The target is UPF0235 protein CFU_3872, from Burkholderiales.

Target sequence: MNQNAGVAWCSDIAGGVRLALQVTPNAKKSQIVGPLENVLKLRLQAQPIEGKANEALVRYLAELLDVPRSQVVITHGLANRRKIVEALGPSLKAEAVMRSLLALAQ

Starting nanobody, numbered sequentially along its chain: EVQLLESGGGEVQPGGSLRLSCAASGFTISTIKMHWYRQAPGKQREWVSTISLVGTTRYAESVKGRFTISRDNAKNTLYLQMSSLRAEDTAVYYCARNLSIGSRELVWGQGTLVTVKP

The two are predicted to dock like this:
């Protein structure tokens, strides 16, 4: 599988990273699917209700990135399957995050 | 089948150094949190150090500054570099991984004994 599609979906920001995601709720378990164009697709174990899906996304990314939930913020797309998320942590670097998340792709 | 095989334990003088290894098989070590724990005779197993899948490291206060967790993804191996060893570091050291992402349950290795002798 070509893992280079959507290379712009993770970028460095001051003190952390920015992620462009496409999120599908109502999955049996949360998992990374893989890149699609300029987003990273993922499925969430969450009811397809905006607040529940957003909470599950924040919880899942905080676990993957090993940062507190308070450092993971959906900055765009709260009501949209395509979301922009910022995660703050001084050790987070876009290249490493991208490599780690792509290693999880199913 | 997931397996964790620790090695590198032995006897060492106070102030000495030792490097522990944990060879992992059945999974890719960089895809999940990895940990070192230790258990002194007659005591509860205690957390020592963690490395996250994105490479963030954390340490118990009692070992901070003396121990370094690391991994070699090409060899699928976790390490614990121990220095400035003290008598209280004597324990069986265990490699562990989380059962799955988000689970608090751990999968354990068999352990390797570190003895710090006077």
């Amino acid at each position: 599988m070509n893992q280079n599609a959507g290379v712009a979906w993770c970028s460095d920001i001051a003190g952390g990273v920015r992620l462009a995601l496409q999120v599908t709720p109502n999955a049996k378990k949360s998992q990374i699917v893989g890149p699609l164009e300029n987003v990273l697709k993922l499925r969430l174990q969450a009811q397809p209700i905006e607040g529940k899906a957003n909470e599950a996304l924040v919880r899942y990314l905080a676990e993957l990135l090993d940062v507190p939930r308070s450092q993971v913020v959906i900055t765009h797309g709260l009501a949209n399957r395509r979301k922009i998320v910022e995660a703050l942590g001084p050790s987070l670097k876009a290249e490493a995050v991208m490599r780690s998340l792509l290693a999880l792709a199913q | 089948e997931v397996q964790l095989l620790e090695s590198g334990g032995g006897e060492v003088q106070p102030g000495g150094s030792l490097r522990l290894s944990c060879a992992a098989s059945g999974f890719t070590i960089s895809t999940i949190k990895m940990h070192w724990y230790r258990q002194a005779p007659g005591k509860q197993r205690e957390w020592v150090s963690t490395i996250s899948l994105v490479g963030t490291t954390r340490y118990a206060e009692s070992v901070k500054g003396r121990f370094t967790i690391s991994r070699d993804n090409a060899k699928n191996t976790l390490y614990l570099q121990m220095s400035s060893l003290r008598a209280e570091d004597t324990a069986v050291y265990y490699c562990a991984r989380n059962l799955s992402i988000g689970s608090r349950e751990l999968v354990w290795g068999q352990g390797t004994l570190v003895t710090v002798k006077p």

Every structure and every verdict on binding here comes from a computed prediction, not a measurement.

## Candidate 1

The binder substitutions are T31->V in CDR1, and I101->R and G102->N in CDR3. In the parent, T31 rests on target L104, I101 lies against target L64 and L104, and G102 grazes target E63. Introduced together, they give a predicted affinity that is severely compromised. No reliable binding mode emerges, plausibly because arginine brings a charge against nonpolar leucines.

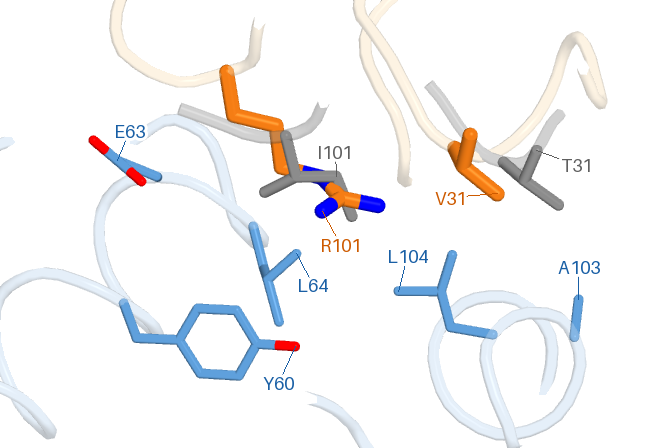
I101->R and T31->V, with old side chains gray and new ones orange, beside target Y60, E63, L64, A103 and L104 in blue. Here and below, any dashes link polar atoms that lie close in one sampled model; a bond that most other predictions lack is treated as absent in the text.

## Candidate 2

T31->S alters the contact with target L104, alongside S52->P and L53->D in CDR2. Binder S52 sits against target D66, while L53 meets target L64 and L104 and hydrogen-bonds through its backbone to target S100. The model suggests that these changes leave affinity far lower than before. The binder's placement becomes uncertain. Burying aspartate among leucines is probably costly, and proline may distort the loop.

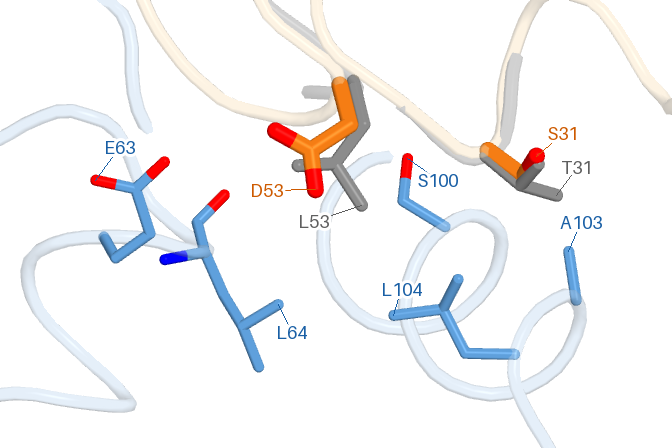
L53->D and T31->S, overlaid on the parent's pose, with target E63, L64, S100, A103 and L104.

## Candidate 3

K33->R and R58->Y replace basic binder residues. K33 forms salt bridges with target E63 and D66, and R58 engages both the charge and the backbone of D66. With these substitutions, the binder likely ranks far below the parent. No dependable complex is predicted. Tyrosine gives up a positive charge, and arginine may fit differently from the slimmer lysine.

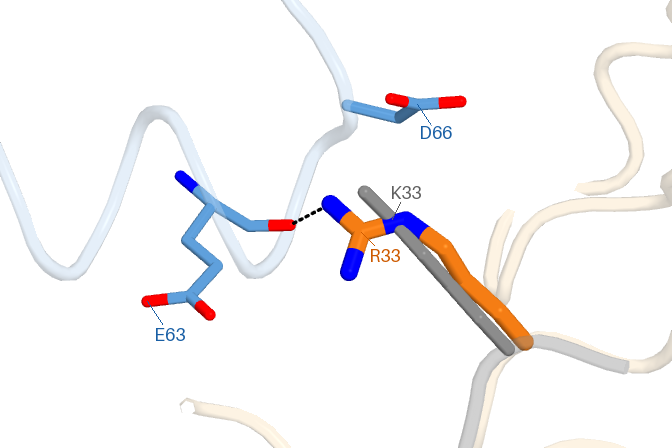
K33->R beside target E63 and D66.

## Candidate 4

T31->V and K33->R change the binder's partners for target L104, E63 and D66, while T56->I replaces a CDR2 residue that skims target L65, D66 and S91. The combination gives a sharply reduced predicted affinity. Its contacts cannot be assigned, but since charge is preserved, altered shape or lost hydroxyl groups may be responsible.

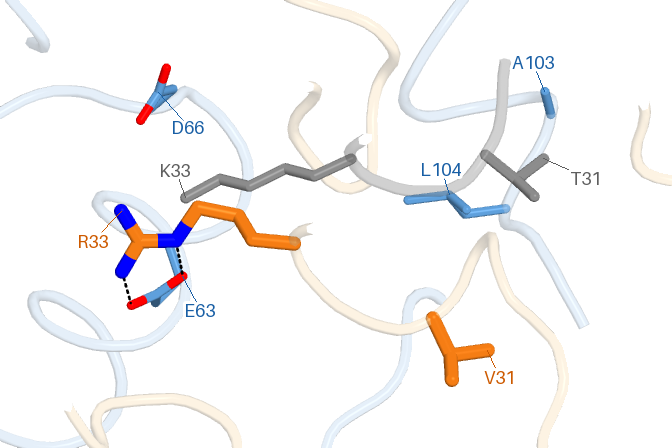
K33->R and T31->V with target E63, D66, A103 and L104.

## Candidate 5

T31->Y, V54->Q and R58->H replace the binder's contacts with target L104, L65 and D66, respectively. The model suggests that they leave affinity much lower, and it settles on no clear arrangement. Polar glutamine may suit L65 poorly, or tyrosine may crowd L104, but the effects cannot be separated.

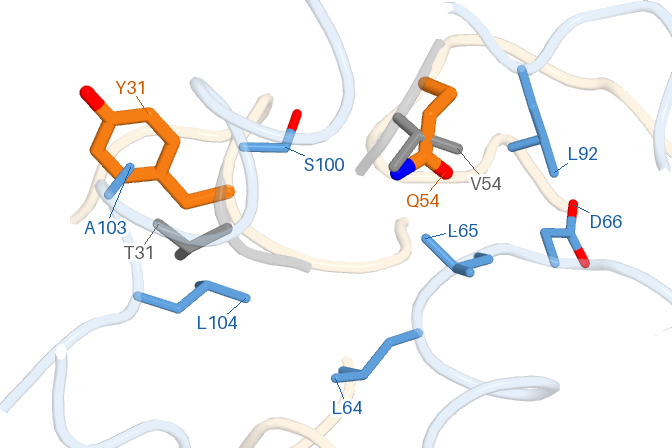
V54->Q and T31->Y with target L64, L65, D66, L92, S100, A103 and L104.

## Candidate 6

L53->E replaces the binder leucine lying on target L64 and L104, and G102->A adds a methyl group near target E63. With this pair, the binder likely ranks far beneath the parent. Its position is unresolved. As with aspartate, a carboxylate probably loses water here without gaining a partner, although removing glycine could also strain CDR3.

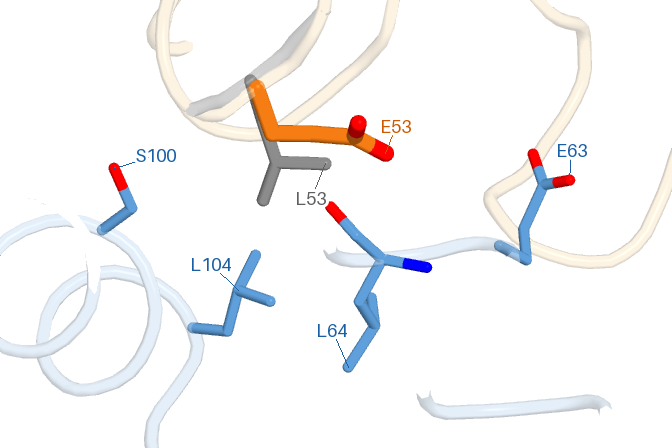
L53->E, overlaid on the parent's pose, with target E63, L64, S100 and L104.

## Candidate 7

K33->N, S52->K and R58->K all change binder residues touching target D66, with K33 also reaching E63. Together they give a modelled affinity that is badly compromised. No trustworthy structure results. Lysines nearby apparently cannot stand in for the original arrangement, suggesting that the placement of charge matters.

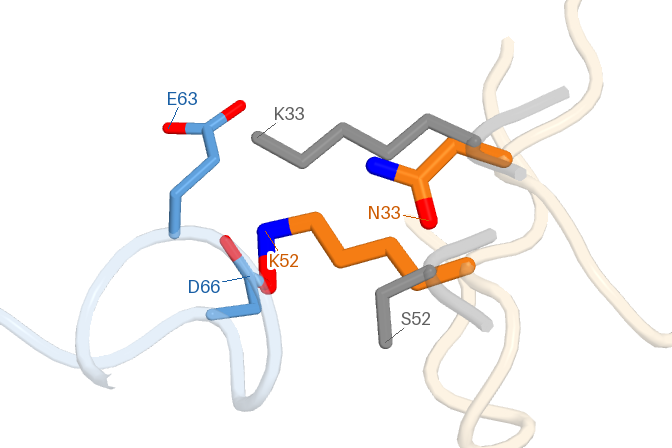
K33->N and S52->K beside target E63 and D66.

## Candidate 8

L53->V shortens the binder side chain on target L64 and L104, V54->Q changes the one on L65, and R58->K the one paired with D66. The model suggests a steep fall in affinity. The bound geometry is unclear, but reduced nonpolar coverage of the leucines is a reasonable explanation.

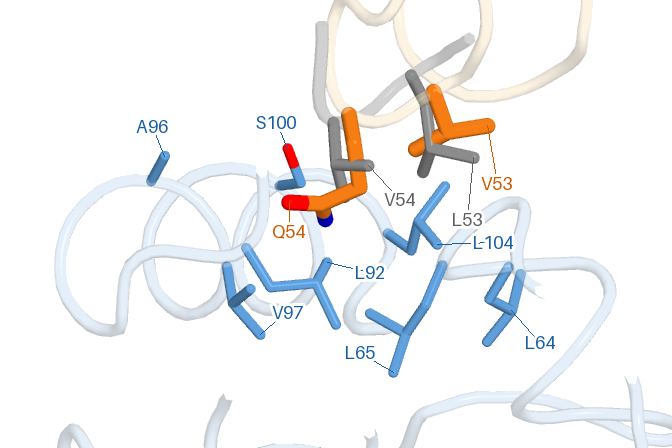
V54->Q and L53->V with target L64, L65, L92, A96, V97, S100 and L104.

## Candidate 9

The binder receives L53->I and S100->E. Its L53 touches target L64, L104 and S100, whereas its own S100, in CDR3, has no lasting target contact. With these substitutions, the binder likely ranks far above the parent, and it becomes the new parent.

Binder I53 keeps the backbone hydrogen bond to target S100 and rests on L104, but no longer on L64. Binder I101 loses its contact with L104, and E100 finds no steady partner. These contacts do not explain the gain. Isoleucine, still nonpolar but branched nearer the backbone, may seat CDR2 better, though either substitution could be responsible.

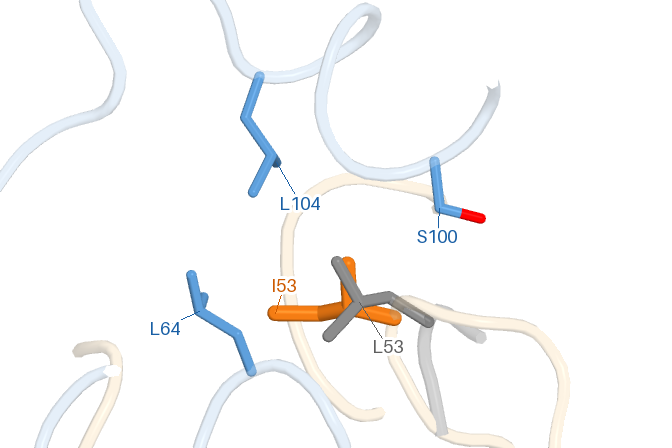
L53->I with target L64, S100 and L104.

## Candidate 10

The substitutions are T56->K and R58->H. In the new parent, T56 hydrogen-bonds to target S91, and R58 holds the charge and backbone of target D66. The pair gives a predicted affinity that is roughly conserved, and the parent is retained.

Binder K56 takes over the bond to the D66 backbone, while H58 and S52 also hydrogen-bond to D66. The salt bridges to D66 from binder positions 33 and 58 disappear. The new bonds seem to offset those lost.

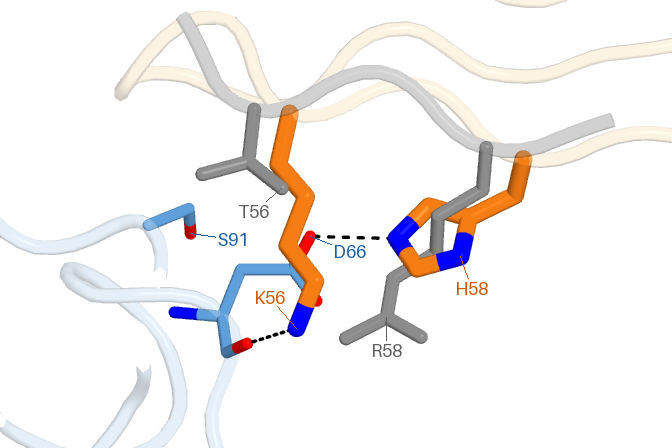
T56->K and R58->H with target D66 and S91.

## Candidate 11

I53->T changes the binder residue touching target L104 and S100, and G102->Y replaces a glycine whose backbone bonds to target E63. The model suggests that this leaves affinity far lower than before.

T53 lies against target L64 and L104, and Y102 against target R59, Y60 and E63, but neither keeps its backbone hydrogen bond. The added packing apparently fails to repay those losses and the greater polarity at position 53.

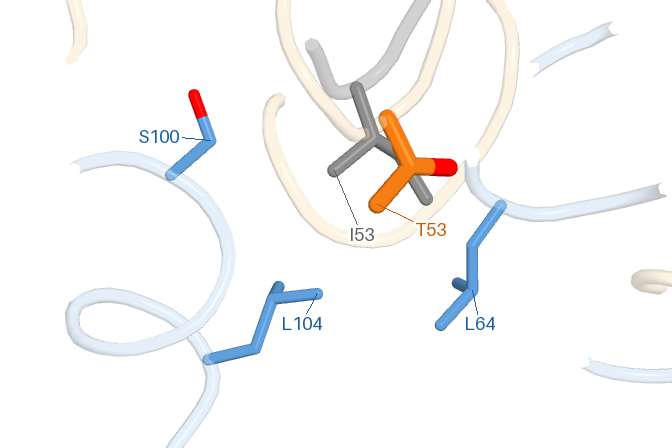
I53->T with target L64, S100 and L104.

## Candidate 12

T31->G removes the binder side chain on target L104, K33->A removes the charge facing E63 and D66, and V54->P alters the contact with target L65, V97 and S100. So changed, the binder likely ranks far below the parent. It has no convincing placement, perhaps because packing and charge pairing are weakened at once.

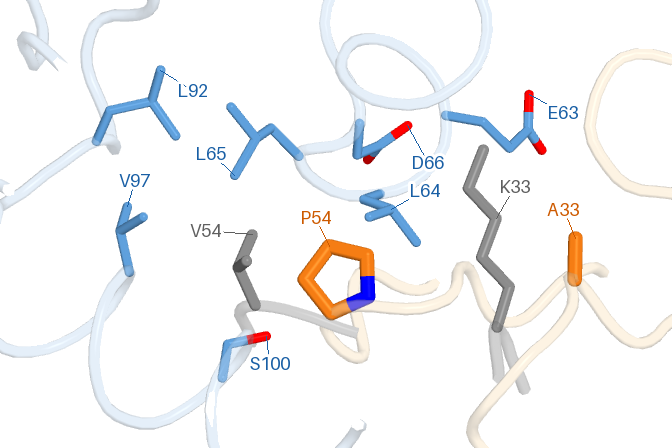
V54->P and K33->A with target E63, L64, L65, D66, L92, V97 and S100.

## Candidate 13

S52->H and G102->H enlarge small binder residues, the first lying against target D66 and the second bonding to E63. They give a predicted affinity that is greatly diminished. The interface is left undefined, and there may be too little room for a ring at one or both sites.

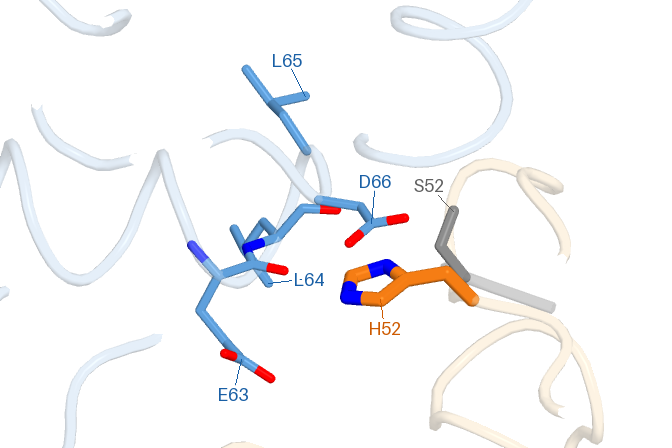
S52->H with target E63, L64, L65 and D66.

## Candidate 14

S52->N and I53->N place amides where the binder meets target D66, and target S100 and L104, respectively. The model suggests much weaker binding and offers no firm structure. Asparagine at 53 probably makes a poor neighbour for leucine, and extra bulk at 52 may contribute.

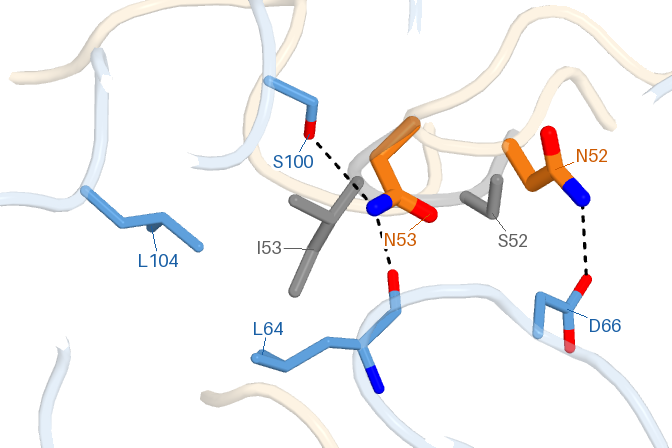
I53->N and S52->N with target L64, D66, S100 and L104.

## Candidate 15

K33->R, S52->G and R58->N alter the binder residues around target D66, including the lysine shared with E63. With these changes, the binder likely falls far below the parent.

R33 keeps the salt bridges and adds a hydrogen bond to the E63 backbone, but G52 and N58 only brush D66. Salt bridges therefore seem insufficient when CDR2 loosens its hold on this aspartate.

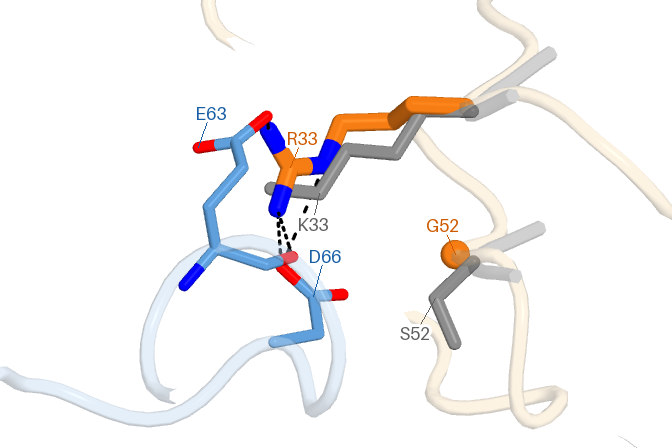
K33->R and S52->G beside target E63 and D66.

## Candidate 16

T56->K and R58->H again replace the binder's partners for target S91 and D66, now with N98->D at a CDR3 position lightly touching target E63. Introduced into the binder, they give a predicted affinity that is improved, and this candidate becomes the parent.

Binder S52, K56 and H58 hydrogen-bond to D66 as in candidate 10, and K33 again loses its bridge to it. K56 also leans on target S91. Since the other substitutions were neutral together, N98->D appears to supply the gain in this setting. The contacts do not explain why, because D98 sits near the like charge of E63, which should repel it.

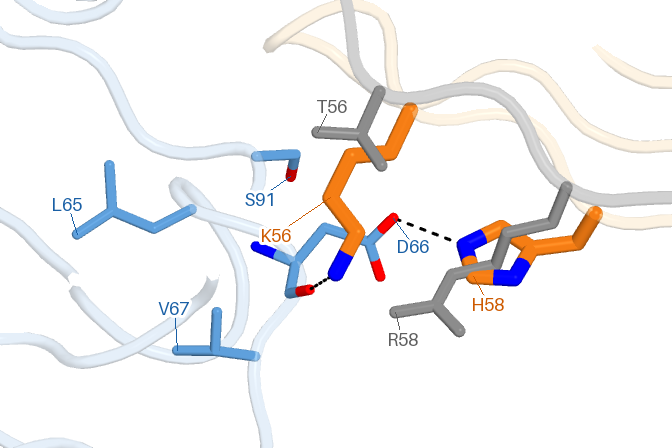
T56->K and R58->H with target L65, D66, V67 and S91.

## Candidate 17

I53->N replaces the binder isoleucine resting on target L104, and E100->Y replaces a glutamate that just reaches target K29. The model suggests that the pair leaves affinity far lower, so the parent stays. No credible complex is obtained. The result fits the other losses with polar residues at 53, although tyrosine may share the blame.

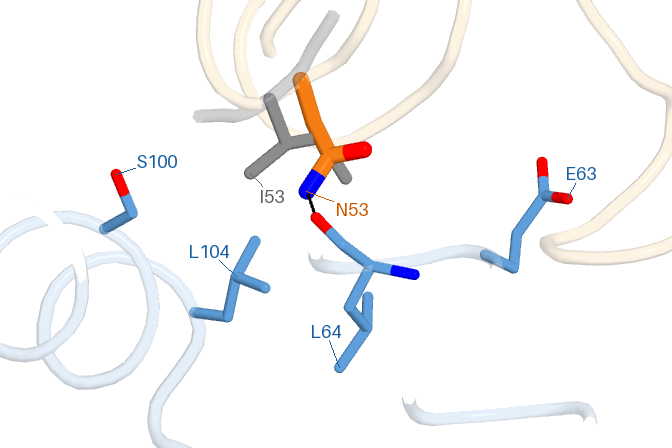
I53->N with target E63, L64, S100 and L104.

## The resulting design

The best design is candidate 16, carrying L53->I, T56->K, R58->H, N98->D and S100->E. Its predicted binding is far better than that of the start, with moderate confidence in the modelled interface.

Final sequence: EVQLLESGGGEVQPGGSLRLSCAASGFTISTIKMHWYRQAPGKQREWVSTISIVGKTHYAESVKGRFTISRDNAKNTLYLQMSSLRAEDTAVYYCARDLEIGSRELVWGQGTLVTVKP

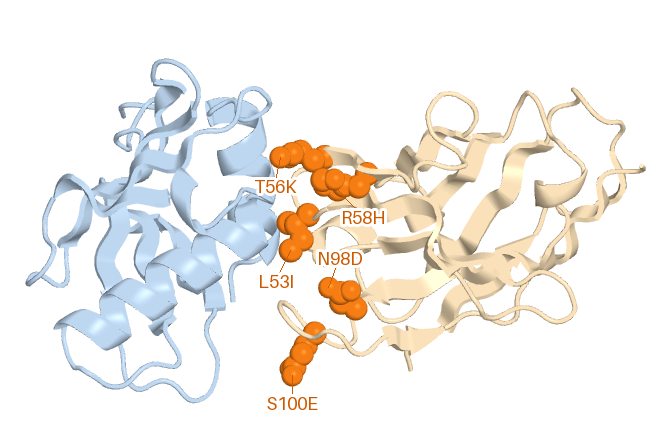
The final complex, with the target pale blue, the binder pale orange and the substituted side chains as orange spheres.

The predictions favor nonpolar cover for the target's helical surface: binder I53 on target L104, with T31 alongside, V54 on L65, and I101 on Y60 and L64. They also favor close polar partners for the target's acidic residues. Binder K33 pairs with E63, while a small S52, a long K56 and H58 hydrogen-bond to the loop residue D66, which seems not to need a salt bridge. Acidic residues at binder positions 98 and 100 accompany the gains, without an evident structural reason.

The predictions disfavor designs with polar or charged residues at 53, 54 or 101, larger residues at 52 or 102, replacements of T31 or K33, or short side chains that withdraw from D66. Because these changes were tested in combination, each warning is an inference, and the most often supported is to keep position 53 large and nonpolar.